Designing a minibinder for a putative quinol monooxygenase

How does a binder grip a surface with so little to hold? This site on a putative quinol monooxygenase from Massilibacteroides is largely helical and rich in alanine, with charged and polar residues around it. A binder has to fit closely against small methyl groups and backbone while leaving polar groups a partner or access to water.

The target sequence: MKQAFLSTLIFAGISLFSSCNQQPAQTPDPTPQVIVEKTVELPGEALRIVAVVTLKSEAHIADFEKAAAAVVAGSRAEEGCVYYELGKSNTPLTYAFIEVWKSQDAINTHNETAHFKTFVEAINGKADLSVCVTNKLH

The starting design, a 75-residue minibinder: NNYTEEEQEEIIEAIVERRMRFLFKFGKVYLGDKMSDDEIKKLLLSVKKKYNMPEKEERRKFISEFEERVLKLAQ

Folding the sequences together gives this model.
């Protein structure tokens, strides 16, 4: 049934020797991070964001939640995004994004995306946005 | 990292598949009232074919182009 699958497993022969990974295929992953991250937790440069949105009116809820669904989906598609969630607060008209990014470069890339820019434009004049970017303290 | 060539390909495919699910959701938000799911998936695949998925910058360009196409069509 899966002839290619079975052949592939046996063919691990590019790594014929135990060390071994040299020649093979070493189309190495172009990022050193992949190698390091196999054995460690989140990188030390991972950054965390809490962003609080307070809508100015109940009239904005439907449009906000639509735009938010798009930015959540787009942000989760980014490879620099480790975690991205939107929550609705018990406080009326109040929402919080909880995000983890691999690095400052990941955040800079995120800020240039169409999904981020479209979200910011959609809430312009309709909400207050407070953004806090943190490094892990302990 | 000592993955075989085939294992590396499988890892890239899984990364791309998960990202495509999220991009499809983005497309649904803006085009779901104008296009069927199959039409959105075809658009997503047509843009994907233009880029070399093993390369990170190419994957980033794929995301950017798909989203720009979605937003333009939603106008």
């Amino acid at each position: 049934m899966k002839q290619a699958f079975l052949s592939t497993l046996i063919f691990a022969g590019i790594s014929l020797f135990s060390s071994c990974n040299q020649q093979p295929a070493q189309t190495p992953d172009p990022t050193p991070q992949v190698i390091v991250e196999k054995t460690v937790e989140l990188p030390g440069e991972a950054l965390r964001i809490v962003a609080v949105v307070t809508l100015k009116s109940e009239a904005h809820i439907a449009d906000f939640e639509k735009a938010a669904a798009a930015v959540v989906a787009g942000s989760r598609a980014e490879e620099g995004c480790v975690y991205y969630e939107l929550g609705k607060s018990n406080t009326p008209l109040t929402y919080a994004f909880i995000e983890v990014w691999k690095s400052q470069d990941a955040i800079n890339t995120h800020n240039e995306t169409a999904h981020f820019k479209t979200f910011v434009e959609a809430i312009n004049g309709k909400a207050d946005l407070s953004v806090c970017v943190t490094n892990k303290l302990h | 990292n000592n993955y075989t060539e085939e294992e590396q390909e499988e890892i890239i495919e899984a990364i791309v598949e998960r990202r495509m699910r999220f991009l499809f959701k983005f497309g649904k938000v803006y085009l779901g009232d104008k296009m069927s799911d199959d039409e959105i998936k075809k658009l997503l695949l047509s843009v994907k074919k233009k880029y070399n998925m093993p390369e990170k910058e190419e994957r980033r360009k794929f995301i950017s182009e798909f989203e720009e196409r979605v937003l333009k069509l939603a106008q």

All structures here, and all judgments of whether a change helps, harms or preserves binding, are computed rather than measured. Each mutant is made from and compared with the current lead, the best design so far.

1. Q: The binder's F22, in helix 1, rests against target R76 and A77. What does F22Y do?
A: It ranks far lower than the starting design, and the binder can no longer be placed reliably. Tyrosine adds only a hydroxyl, so there may be no room for a longer side chain, or no partner for a polar group at that reach.

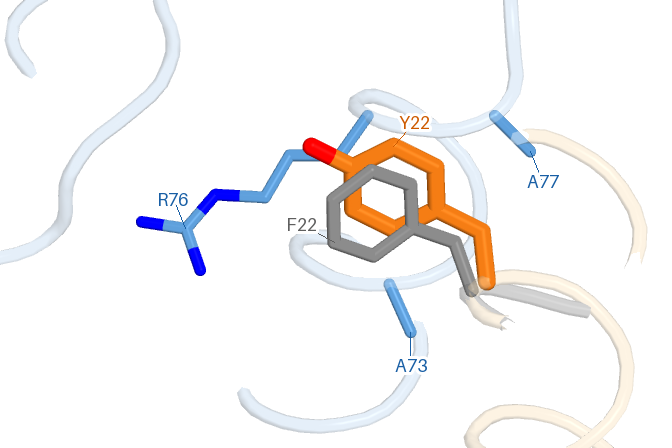
F22Y laid onto the earlier pose, with the old side chain in gray, the new one in orange, and target A73, R76 and A77 in blue. In every panel, a dashed line is a polar contact in that particular model; the text counts only contacts that most of the models share.

2. Q: In binder helix 3, L71 lies against target T118. How does L71H fare?
A: The predicted loss is large, and the complex has no dependable arrangement. Leucine can cover threonine's methyl group, a job that a polar ring probably does less well.

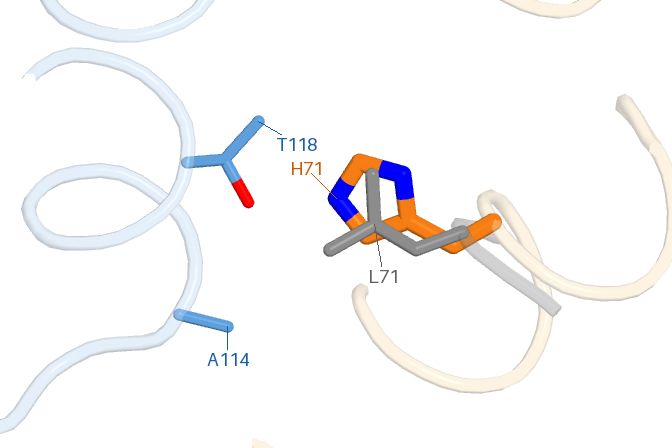
L71H with target A114 and T118.

3. Q: The binder's E67 sits against target H115 and hydrogen bonds to its backbone and side chain. What follows from E67T?
A: This mutant comes out far behind in the prediction, with its placement uncertain. Threonine can form hydrogen bonds, but it is uncharged and probably too short to reach the same partners.

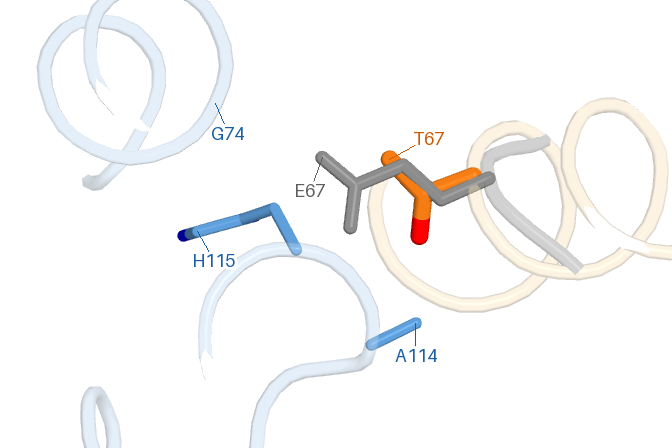
E67T laid onto the earlier pose, with target G74, A114 and H115.

4. Q: The binder's R19 contacts target A77 and hydrogen bonds to its backbone. What happens with R19I?
A: It ranks far lower, and no clear binding mode emerges. Isoleucine cannot make that hydrogen bond, but shape could matter as much: it branches next to the backbone, which can be awkward in a helix.

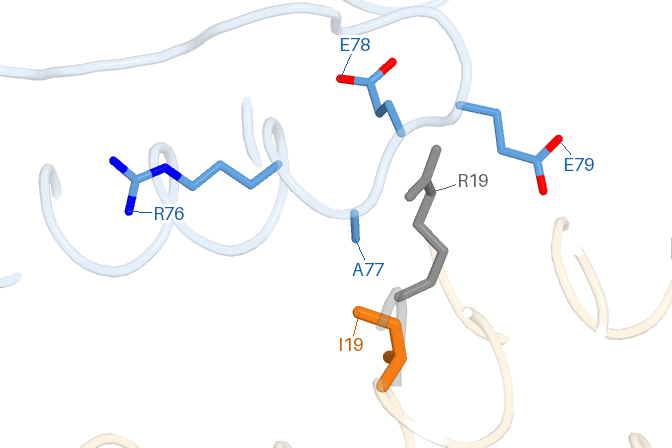
R19I laid onto the earlier pose, with target R76, A77, E78 and E79.

5. Q: The ring of binder F26 touches target A70 and H115. What is the effect of F26A?
A: A large predicted loss follows, leaving the binder's position unresolved. The ring spans residues on separate target helices, and a methyl group is presumably too small to fill that space.

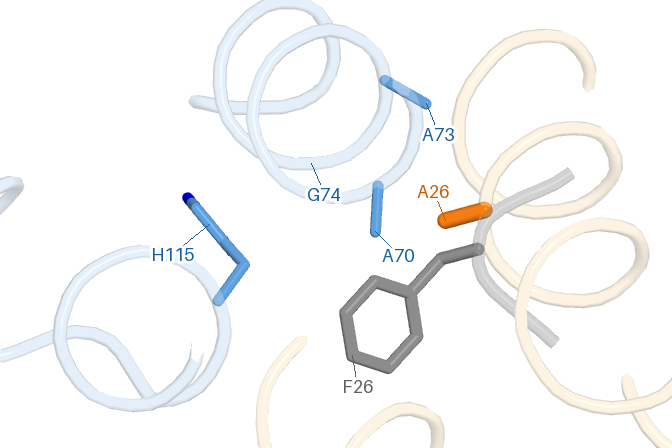
F26A with target A70, A73, G74 and H115.

6. Q: N1, in the binder's opening loop, has no lasting contact with the target. Where does N1Q rank?
A: About level with the current lead, so it is not kept. The modelled pose shifts, but Q1 also finds no stable partner. A slightly longer amide at a free chain end probably matters little.

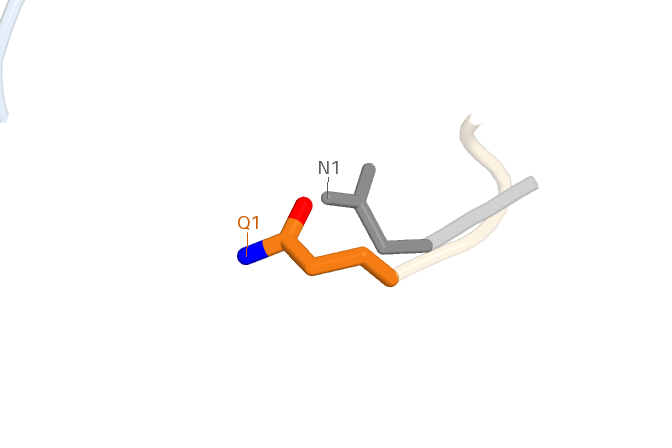
N1Q with the old binder laid onto the new pose and no target residue close enough to draw.

7. Q: Back at binder L71, beside target T118, what does L71Q bring?
A: It comes out behind in the prediction, without a well-defined complex. Glutamine and histidine are both more polar than leucine, and their results together suggest a preference for a nonpolar side chain here.

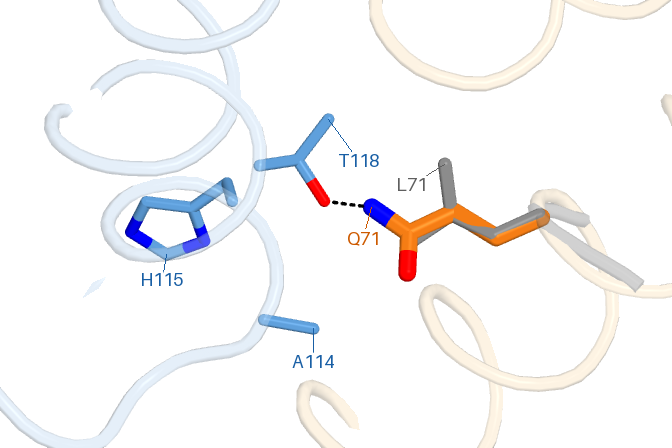
L71Q with target A114, H115 and T118.

8. Q: The binder's loop residue Y3 only grazes target K38. How does Y3T compare?
A: It ranks lower, and its placement on the target is unreliable. So faint an original contact does not explain the result.

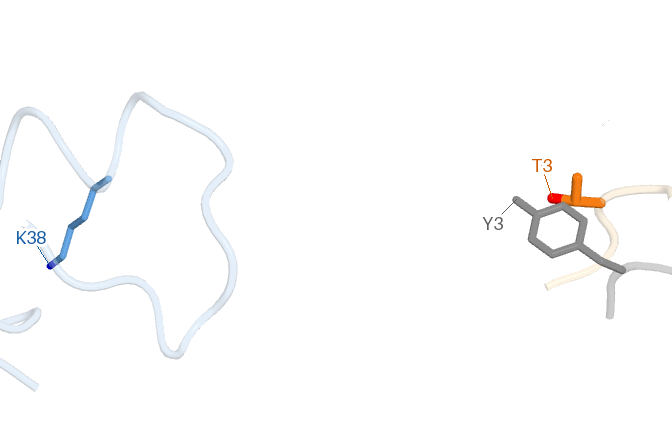
Y3T with target K38.

9. Q: Binder F22 leans on target R76 and A77. What if the substitution is F22N?
A: This mutant ranks higher and becomes the current lead. In a shifted pose, N22 keeps those neighbors and adds target A73, while binder R19 gains a salt bridge to target E79. A compact side chain may let the helix settle in a way that phenylalanine and the larger tyrosine do not.

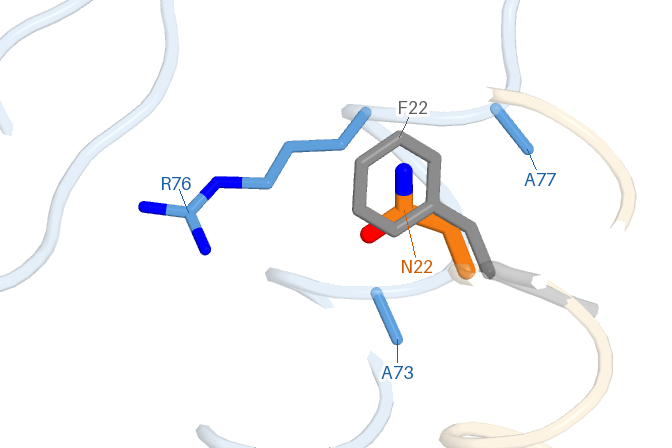
F22N with target A73, R76 and A77.

10. Q: In the current lead, binder E67 still touches and hydrogen bonds to target H115. What comes of E67W?
A: A large predicted loss, with no trustworthy pose. Tryptophan is bulky and cannot accept hydrogen bonds as a carboxylate does. Together with E67T, this suggests that glutamate's chemistry and reach both count.

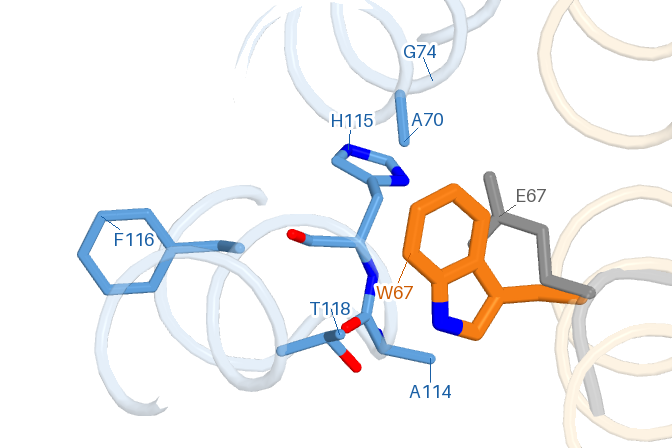
E67W laid onto the earlier pose, with target A70, G74, A114, H115, F116 and T118.

11. Q: The binder's Y30 covers target A70. How does Y30E turn out?
A: It falls far behind in the prediction. The binder shifts, and E30 only brushes A70. Alanine offers nothing to offset a charge, so glutamate is likely a poor replacement for the broad ring.

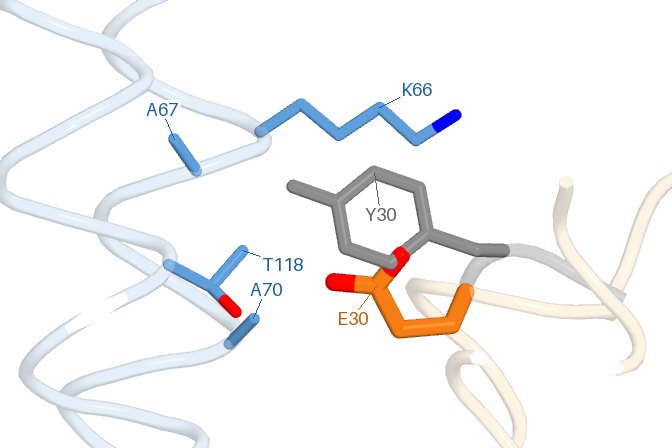
Y30E with target K66, A67, A70 and T118.

12. Q: Binder F26 meets target A70 and H115, binder V29 meets target K66, A69 and A70, and binder E67 hydrogen bonds to H115. What does F26L/V29I/E67V do?
A: It ranks far lower, with no settled placement. Losing the glutamate is a plausible cause, given the earlier mutants at 67, but the reshaped nonpolar side chains could also contribute.

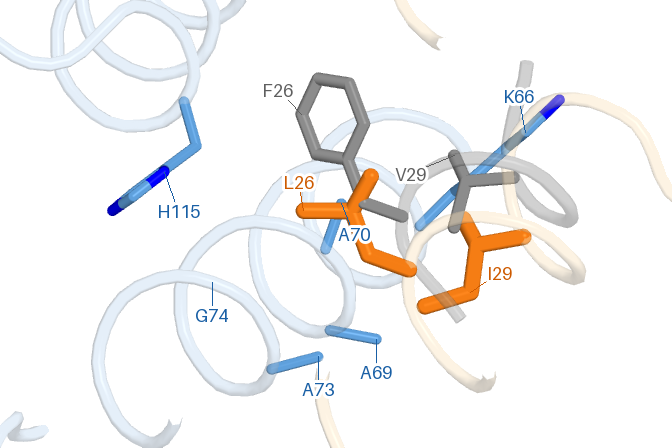
V29I and F26L with target K66, A69, A70, A73, G74 and H115.

13. Q: Binder K25 makes only glancing contact with target A73. What is the result of K25R?
A: A predicted gain, and it joins F22N in the current lead. The pose shifts, and R25 lies near target R76. Like charges would ordinarily repel, so the contacts do not account for the gain.

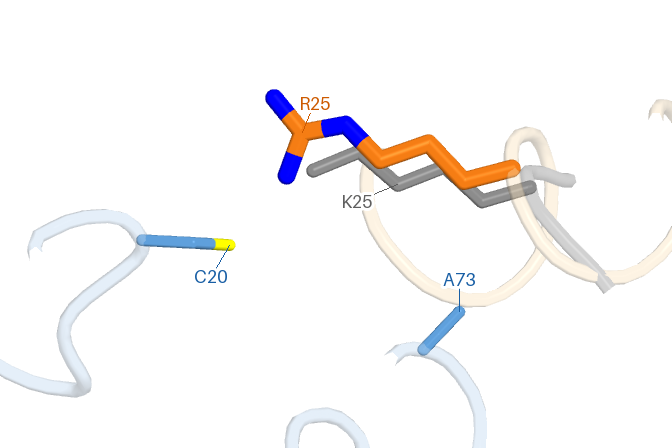
K25R with target C20 and A73.

14. Q: Binder Y30 still rests on target A70. Where does Y30H land?
A: Far behind the current lead in the prediction. H30 keeps the A70 contact in a shifted pose, so contact alone seems insufficient. As with glutamate, the likely shortfall is a smaller, more polar surface than tyrosine offers.

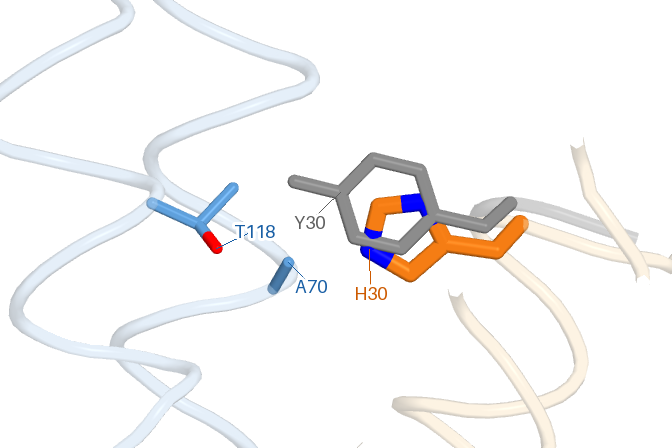
Y30H with target A70 and T118.

15. Q: In binder helix 3, R59 forms a salt bridge with target E79, R60 skims target T109, and E67 hydrogen bonds to target H115. What about R59E/R60A/E67G?
A: The mutant ranks far lower, and its docking is uncertain. R59E would set an acid against an acid, while E67G removes hydrogen bonds and may loosen the helix. Neither effect can be separated from the other or from R60A.

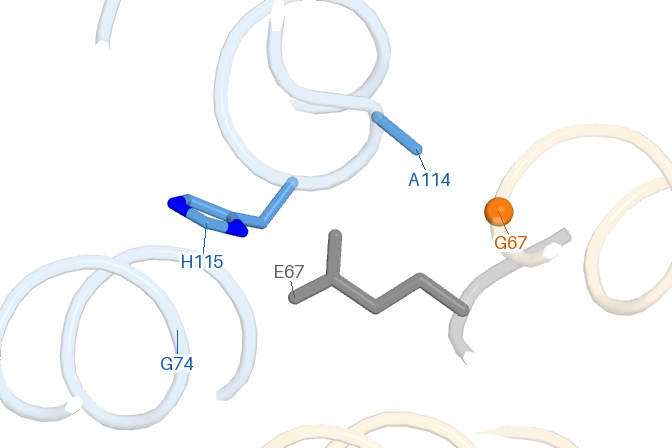
E67G with target G74, A114 and H115.

16. Q: Binder R18 has no consistent target partner, E67 hydrogen bonds to target H115, and binder L71 now lightly touches target A114 and T118. How does R18W/E67D/L71Y fare?
A: The predicted loss is large, and the new contacts cannot be assigned with confidence. Aspartate keeps the charge but may fall short of H115. The added aromatic side chains could also be responsible.

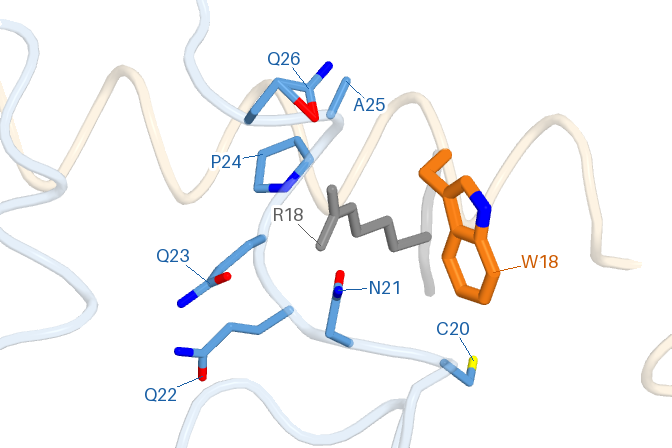
R18W laid onto the earlier pose, with target residues C20 through Q26.

17. Q: Binder R19 lies against target A77 and E78 and hydrogen bonds to the A77 backbone, while binder E58 and S64 make no regular target contact. What does R19M/E58G/S64Q do?
A: It comes out far ahead in the prediction and becomes the current lead. The pose shifts, M19 only grazes A77, G58 and Q64 have no steady partners, and binder Y30 gains contact with target K66. The hydrogen bond from position 19 is evidently dispensable here, and unbranched methionine may fit where isoleucine does not. Still, no substitution can be credited alone, and these contacts hardly explain so large a gain.

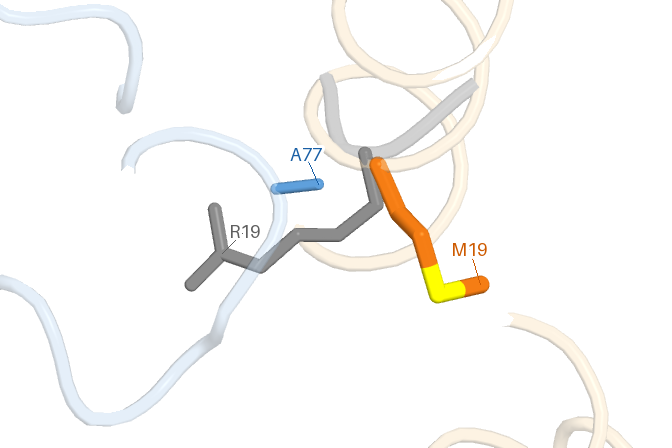
R19M with target A77, the old binder laid onto the new pose.

18. Q: Binder I11 lacks a stable target contact, N22 sits against target R76 and A77, and binder F26 spans target A70 and H115. What happens with I11M/N22D/F26M?
A: It ranks far lower. M11 stays unengaged and D22 keeps the same neighbors, but M26 retains only A70. As the pose shifts, binder E67 gains target A114, while binder Y30 and K56 lose target K66 and E79, respectively. Losing the ring's reach to H115 would fit the F26A result, though the new charge at 22 or the change at 11 may contribute.

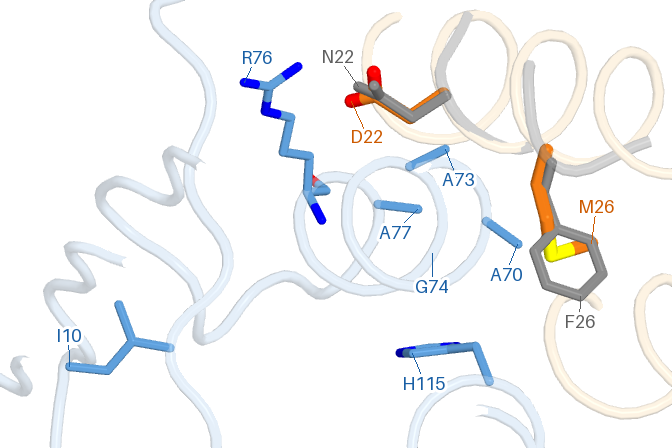
N22D and F26M with target I10, A70, A73, G74, R76, A77 and H115.

The best design overall is mutant 17, which carries R19M/F22N/K25R/E58G/S64Q. It ranks far higher than the start, and its interface is predicted with confidence.

Its sequence: NNYTEEEQEEIIEAIVERMMRNLFRFGKVYLGDKMSDDEIKKLLLSVKKKYNMPEKEGRRKFIQEFEERVLKLAQ

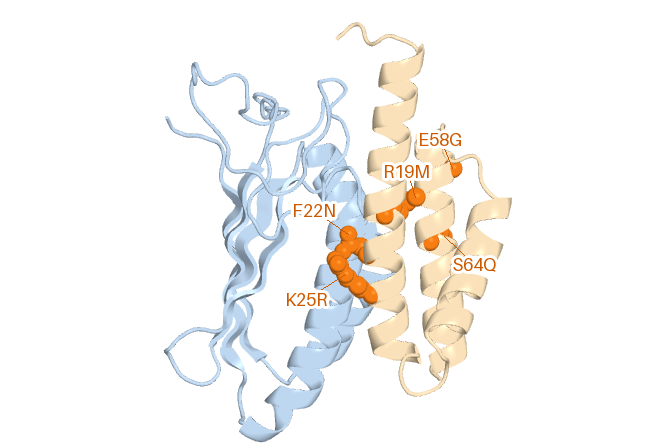
The whole final complex, with the target in pale blue, the binder in pale orange and the side chains that differ from the start as orange spheres.

What does this target want from a binder? The predictions favor nonpolar cover for its alanine-rich helix, supplied mainly by binder helix 1. There, F26 bridges target A70 and H115, Y30 and V29 gather around target K66 and A70, and L23 meets target A77, as does I63 from binder helix 3. Large aromatic side chains are favored at 26 and 30, but compact asparagine at 22. Arginine is preferred to lysine at 25 for unclear reasons, and methionine at 19 is supported only together with G58 and Q64.

Around this core, the predictions favor glutamate at binder position 67, hydrogen bonded to target H115. Target E79 forms a salt bridge with binder R59 and is flanked by binder I15 and K56, while binder R18 hydrogen bonds to the backbone of target E78 and C81, though none of these four binder positions is tested alone. The changes to avoid, on these predictions, are replacing E67, removing the ring at 26, and placing tyrosine at 22, isoleucine at 19, smaller polar residues at 30 or polar residues at 71.